# A helical minibinder against a plant leucine-rich repeat domain

The surface covered by the binder comprised short helices, a strand and adjoining loops, where leucines and a phenylalanine lay among polar and charged residues. It belonged to a disease resistance R13L4/SHOC-2-like LRR domain-containing protein from Malvoideae. The 63-residue binder met it mainly through its second and third helices.

Target sequence: MQVTIGKLIHLRFLRLRGLDFLNSSLPSSLGKLRCLQTLDLRIKTLSFFKIIHVPNVLWRIQQLRHLYLPKHCSPKTRLKLGALRNLQTLVNFNTRNCYVKDLTNMTNIRELEIRGPFIIEDFNTEELDKNPPIIQSKYLHFLSVINNKGRIDPRHLAHLLLSCENISKLSLDVEIRRLPEYHYLSSNLAYIN

Starting binder: DEEDDEELEEELDELEKELKKFDPSLASFFRDIRKTFKKYNKEQKEQFRELVEVLKAFLKENQ

The two are predicted to dock like this:
Amino acid sequence: MQVTIGKLIHLRFLRLRGLDFLNSSLPSSLGKLRCLQTLDLRIKTLSFFKIIHVPNVLWRIQQLRHLYLPKHCSPKTRLKLGALRNLQTLVNFNTRNCYVKDLTNMTNIRELEIRGPFIIEDFNTEELDKNPPIIQSKYLHFLSVINNKGRIDPRHLAHLLLSCENISKLSLDVEIRRLPEYHYLSSNLAYIN
Amino acid sequence: DEEDDEELEEELDELEKELKKFDPSLASFFRDIRKTFKKYNKEQKEQFRELVEVLKAFLKENQ
Repeated sequence: MQVTIGKLIHLRFLRLRGLDFLNSSLPSSLGKLRCLQTLDLRIKTLSFFKIIHVPNVLWRIQQLRHLYLPKHCSPKTRLKLGALRNLQTLVNFNTRNCYVKDLTNMTNIRELEIRGPFIIEDFNTEELDKNPPIIQSKYLHFLSVINNKGRIDPRHLAHLLLSCENISKLSLDVEIRRLPEYHYLSSNLAYIN
Repeated sequence: DEEDDEELEEELDELEKELKKFDPSLASFFRDIRKTFKKYNKEQKEQFRELVEVLKAFLKENQ
């Protein structure tokens, strides 16, 4: 049996996008694949609720450069990503499933896509310049923010943008905050670069 | 094709067995994806074969 170069390359790259499975939870043993540089977890669940639980094991794969989270994670999913200091790409980040402070450790990040809620805890609304920077990477050039189910706080968004010194592409797809009982208020989209 | 699928099924049986010996959680994950394999189009089957190669390489590295 011959080992091909393709097999060696696959040790660094795991792509689940496009695949389906009959479960709604990813295995904790994903954290054992420590040689991965790219991990795409956008597998489609065939379960009723169409959400995926990701166990908090990704921090073990510290060589990761590109991480694509499922588009819709379980509310029980809590990911501590602060150990992933080599990340260059982080897609489907949100503050329901992840922690804003972990972004400060990602000093190599180049692409960040935020999908869903983005809430900065303990945000100082009276002294905006006292809030610590969220992003400390000088390489972040593409920022995408997608929040179709609610309004992002413009002060949190502004603080995020002020933390991003070298953005060359900005994509915003956000909506006006809805009244508690109504969902048909029109969305306000900012510029998409 | 169809003939490749039959040969692949035998390969998948062996891989699942080896994964179960090494890591039952990973074997269970593989099985959950494998159950939908027959419904995959050609592109999805190629992506699934990439997963198979990753898991085989993982087993080899950890022996």

All structures and mutational effects were computed, and none was measured experimentally. Each design was made from the best one so far, the current lead, and compared with it.

## The serine patch and the hydrophobic centre

The first design was S25E+R31K. Binder Ser25 had hydrogen-bonded to target Ser29, while binder Arg31 had no lasting contact. With these mutations, predicted binding went up, and the design became the current lead. Glu25 kept that bond, added bonds to the backbone of target Ser28 and Ser29, and packed against Pro27 and Ser28, although binder Asp32 and Thr36 lost contacts. Glutamate's longer reach probably helped, but neither mutation was tested alone.

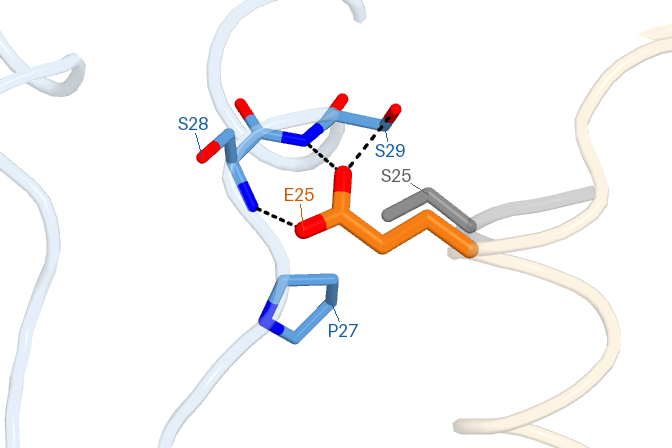
S25E, with the old side chain gray, the new one orange, and target Pro27, Ser28 and Ser29 blue. Each close-up shows one of several predicted models, with close polar atoms joined by dashes; some don't hold up in repeat predictions, and the text doesn't count them.

F29A+Y40A replaced binder Phe29, which lay against target Leu16, Phe21, Leu26, Pro27 and Ile43, and binder Tyr40, which contacted target Leu19 and Asp20. The pair was predicted to be strongly affinity-reducing. No reliable binding arrangement emerged. Lost aromatic packing was the likely cause, though the two contributions could not be separated.

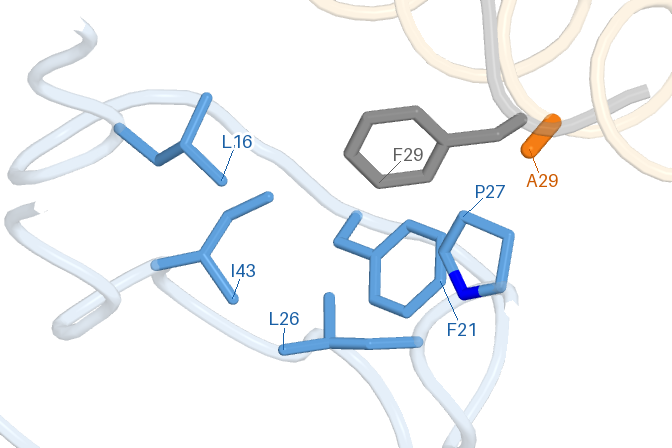
F29A laid onto the earlier pose, with target Leu16, Phe21, Leu26, Pro27 and Ile43.

F29Q+F48Q changed the same central phenylalanine along with binder Phe48, which only grazed target Leu19. Computed affinity declined sharply, and the binder could not be placed with confidence. Polar amides presumably substituted poorly for one or both rings.

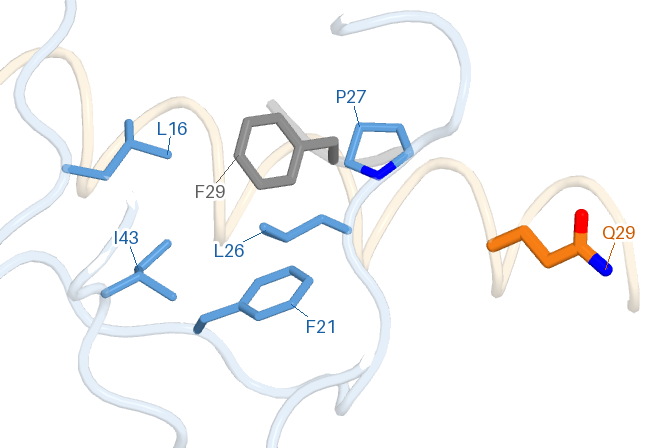
F29Q laid onto the earlier pose, with target Leu16, Phe21, Leu26, Pro27 and Ile43.

## The target loop from Arg17 to Asn23

D32S altered binder Asp32, which touched target Phe21 and Leu22 and bonded to the backbone of Leu22 and Asn23. With serine there, predicted binding stayed put. Ser32 retained the backbone bonds and the Phe21 contact, suggesting that a hydroxyl could do the carboxylate's work.

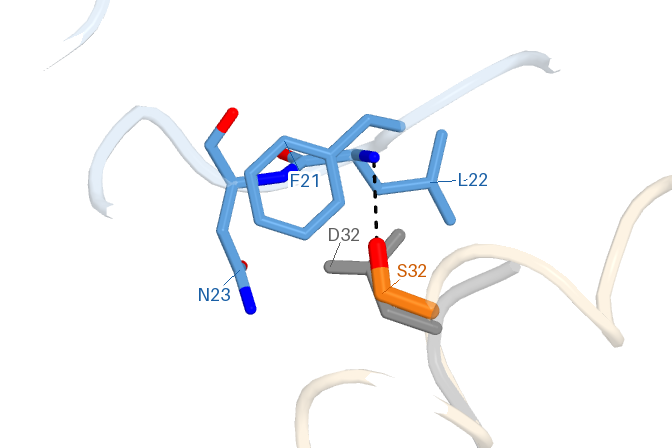
D32S beside target Phe21, Leu22 and Asn23.

Q47N shortened binder Gln47, which bonded to the backbone of target Arg17 and rested on Leu19. The change was modelled as affinity-enhancing and joined the current lead. Asn47 kept both contacts and gained packing and a backbone hydrogen bond with target Arg15, while binder Thr36 gained a bond to target Asp20. The shorter side chain probably held its amide in better register with the target backbone.

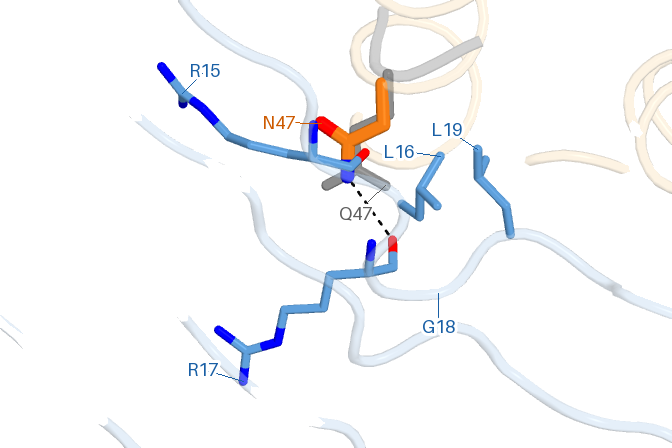
Q47N beside the target segment from Arg15 to Leu19.

## The target helix at Leu30 and strand at Arg15

In L26F+E53M, binder Leu26 had touched target Ser29, and binder Glu53 had brushed target Leu11. Predicted affinity held steady. Phe26 spread across target Pro27, Ser29, Leu30 and Leu33, and Met53 reached target His10, but binder Val54 lost target Leu36. Gains and losses may have cancelled.

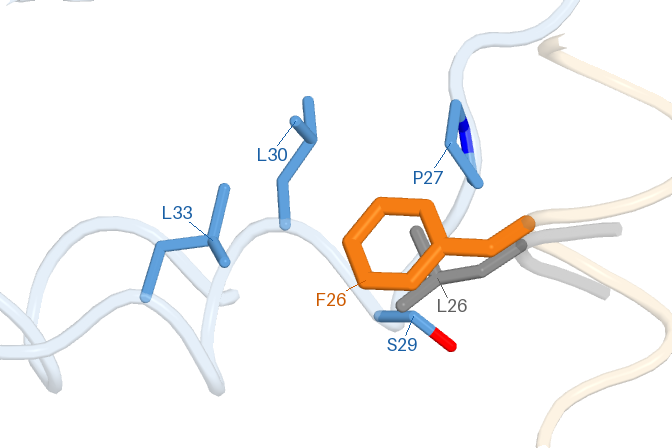
L26F beside target Pro27, Ser29, Leu30 and Leu33.

L26F+Q44E paired the same mutation with one at binder Gln44, which bonded to the backbone of target Gly18. With both in place, modelled binding was about the same. Phe26 made its wider contacts again, while Glu44 touched Gly18 without the bond. A carboxylate cannot donate a hydrogen bond as an amide does, but this bond appeared dispensable.

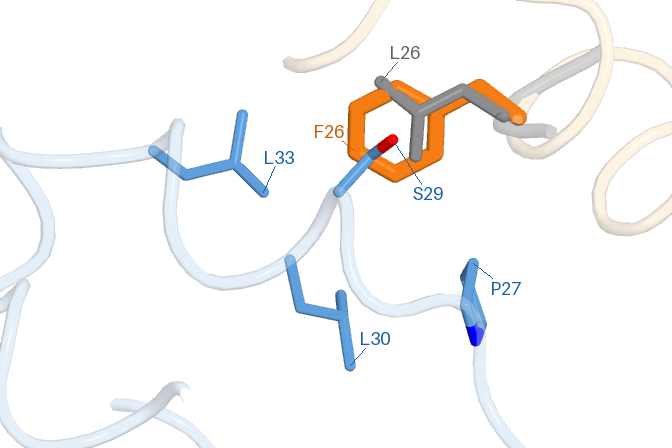
L26F, from L26F+Q44E, with target Pro27, Ser29, Leu30 and Leu33.

E50G removed the side chain of binder Glu50, which engaged target Arg15 through a salt bridge, packing and a backbone bond. The mutation was predicted to be affinity-neutral. Gly50 had no persistent contact and binder Asn47 lost its bond to Arg15, while binder Leu51 reached target Leu16. The salt bridge may have contributed little, as is common where water competes for the charges.

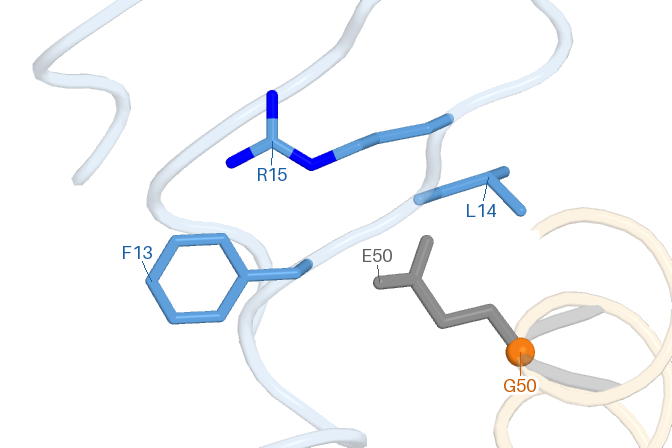
E50G beside target Phe13, Leu14 and Arg15.

L26F alone then replaced the binder leucine beside target Ser29. Computed affinity held steady. The ring again added target Pro27, Leu30 and Leu33, and binder Val54 again lost target Leu36, suggesting that extra bulk redistributed packing without improving it.

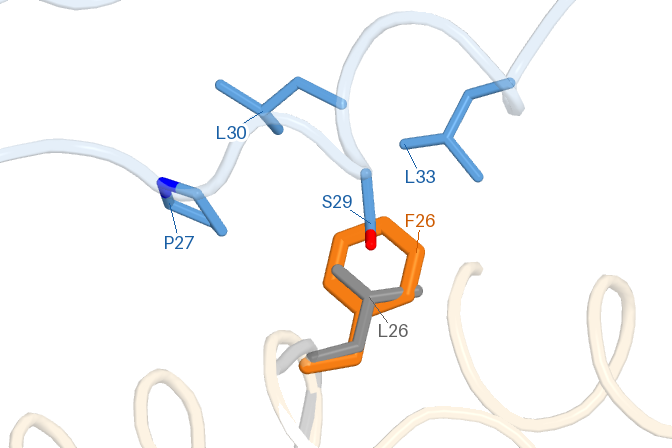
L26F alone, with target Pro27, Ser29, Leu30 and Leu33.

## The binder's second helix and its loops

I33L exchanged binder Ile33, which packed against target Leu19 and Ile43, for its isomer. With leucine there, expected binding stayed put. Leu33 added target Phe21, but binder Lys35 left target Leu22 and binder Asn47 lost its bond to target Arg15. The site apparently accepted either aliphatic shape.

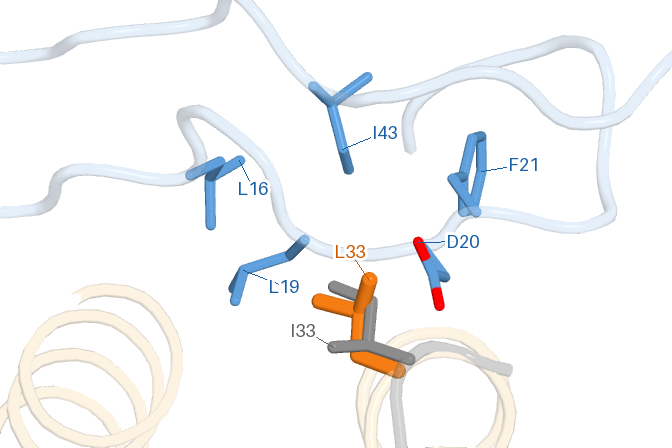
I33L among target Leu16, Leu19, Asp20, Phe21 and Ile43.

D23V changed binder Asp23, a loop residue that hydrogen-bonded to target Ser29 and formed a salt bridge with Lys32. It was computed to be severely affinity-reducing, and no dependable complex was obtained. Valine's side chain can make neither interaction, so the aspartate probably anchored this edge, perhaps also stabilizing the start of the second helix.

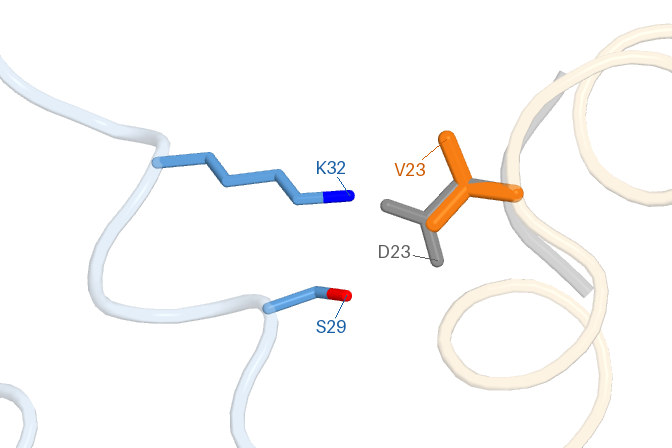
D23V laid onto the earlier pose, with target Ser29 and Lys32.

D1G replaced binder Asp1, which had no stable contact with the target. Predicted affinity was essentially unchanged. Gly1 made none either, as expected for a terminus outside the interface.

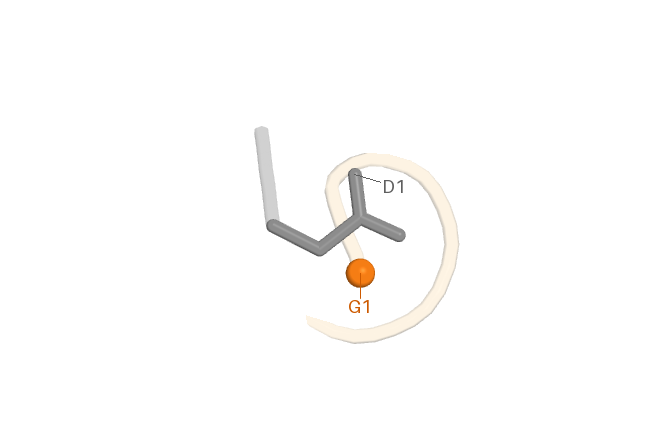
D1G, with no target residue near enough to be drawn.

## Around target Leu11, Leu19 and Asp20

F48Y added a hydroxyl to binder Phe48, which scarcely reached target Leu19. With this mutation, predicted binding went down steeply. Tyr48 remained just as marginal a contact, while binder Lys35, Thr36 and Val54 lost interactions with target Leu22, Asp20 and Leu11, respectively. The ring's own contact did not explain the drop; the hydroxyl may have disturbed packing within the binder.

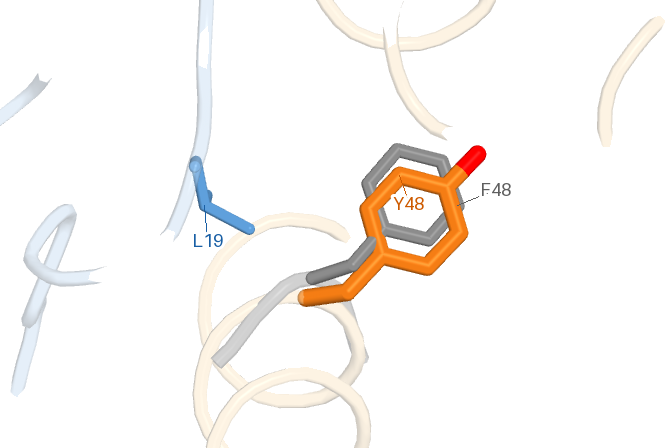
F48Y beside target Leu19.

T36G+E53M altered binder Thr36, which packed against and bonded to target Asp20, and binder Glu53, at the fringe of target Leu11. The pair was modelled as affinity-neutral. Gly36 and Met53 only skimmed those respective partners, so the threonine's hydrogen bond seemed unnecessary in this combination.

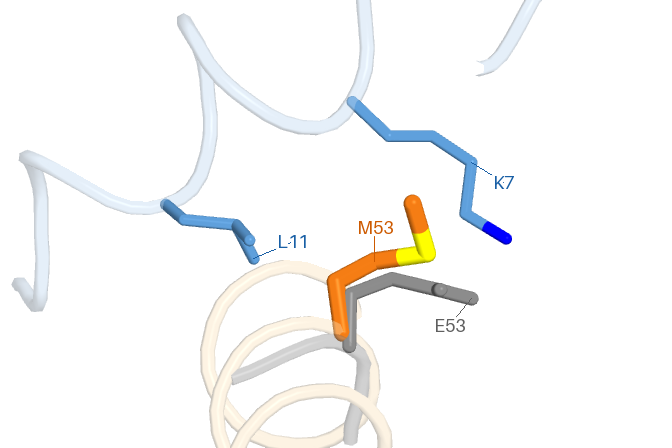
E53M beside target Lys7 and Leu11.

F48R put a charge in place of the binder ring that grazed target Leu19. Computed affinity declined greatly, and the binder's position became uncertain. Together with F48Y, this suggested that the position needed a nonpolar side chain, possibly to hold the binding helices together.

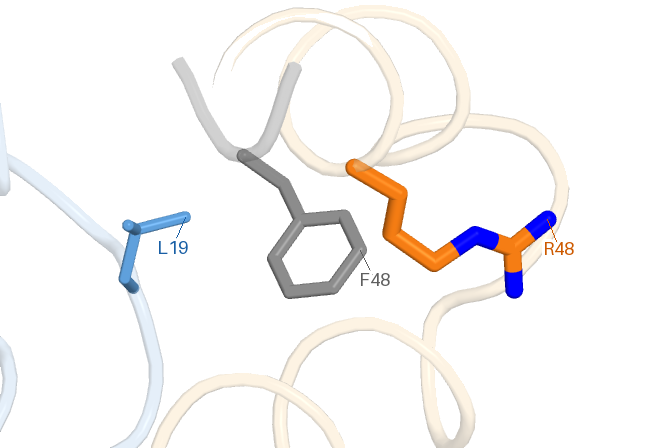
F48R laid onto the earlier pose, with target Leu19.

## Along the binder's second helix

E25N replaced binder Glu25, which packed against target Pro27 and Ser28 and bonded to Ser28 and Ser29. With asparagine there, predicted binding fell sharply. The binder adopted a different pose, in which Asn25 touched target Lys32 and bonded to its backbone. The shorter, neutral amide probably could not sustain glutamate's hydrogen-bond network.

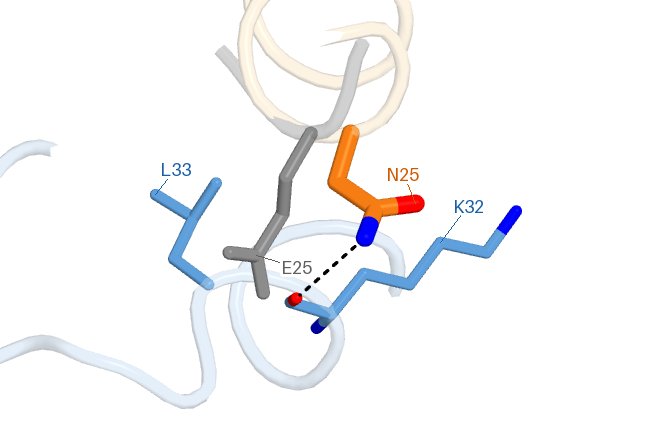
E25N, with the old binder laid onto the new pose beside target Lys32 and Leu33.

S28T+I33L changed binder Ser28, which had no regular target partner, and binder Ile33, which touched target Leu19 and Ile43. The combination was predicted to be affinity-neutral. Thr28 stayed out of contact, and Leu33 gained target Phe21 as binder Asp32 lost it. The losses seen with I33L alone recurred, again suggesting an even trade.

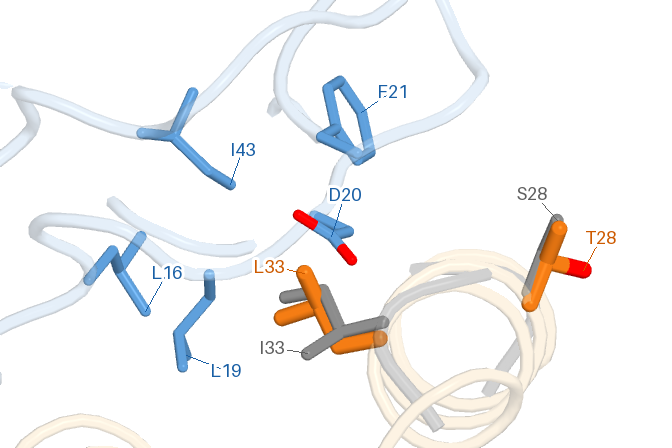
I33L and S28T, with target Leu16, Leu19, Asp20, Phe21 and Ile43.

## The interface as a whole

The best design carried S25E+R31K+Q47N. Its interface was modelled with confidence, and its predicted binding was far better than that of the starting binder.

Final binder: DEEDDEELEEELDELEKELKKFDPELASFFKDIRKTFKKYNKEQKENFRELVEVLKAFLKENQ

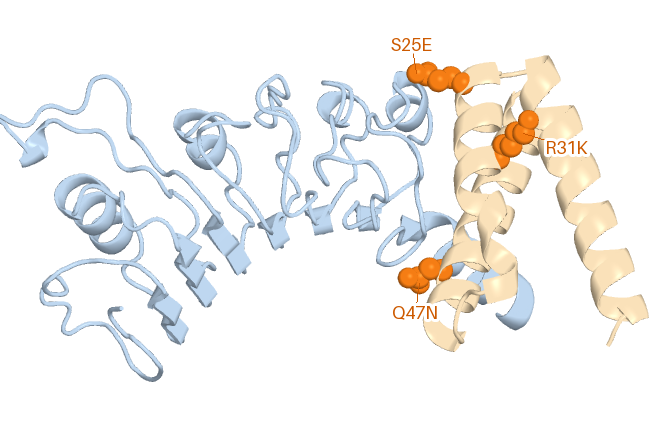
The final complex, with the target pale blue, the binder pale orange and the mutated side chains as orange spheres.

The predictions favored a hydrophobic centre flanked by well-placed polar groups. At the centre, they favored phenylalanine at binder position 29, against the patch around target Phe21, with isoleucine or leucine at 33 and tyrosine nearby at 40, although Phe29 and Tyr40 were changed only in double mutants. On one flank, they favored binder Asp23 and Glu25 facing target Ser28, Ser29 and Lys32. On the other, they preferred the short amide of binder Asn47 against the backbone of target Arg15 and Arg17.

They disfavored valine at binder position 23, asparagine at 25, and a hydroxyl or charge in place of the plain ring of Phe48, despite its slight contact with the target. Extra bulk at binder position 26 brought no predicted gain, and the polar contacts at 32, 36, 44 and 50 tolerated the replacements tried.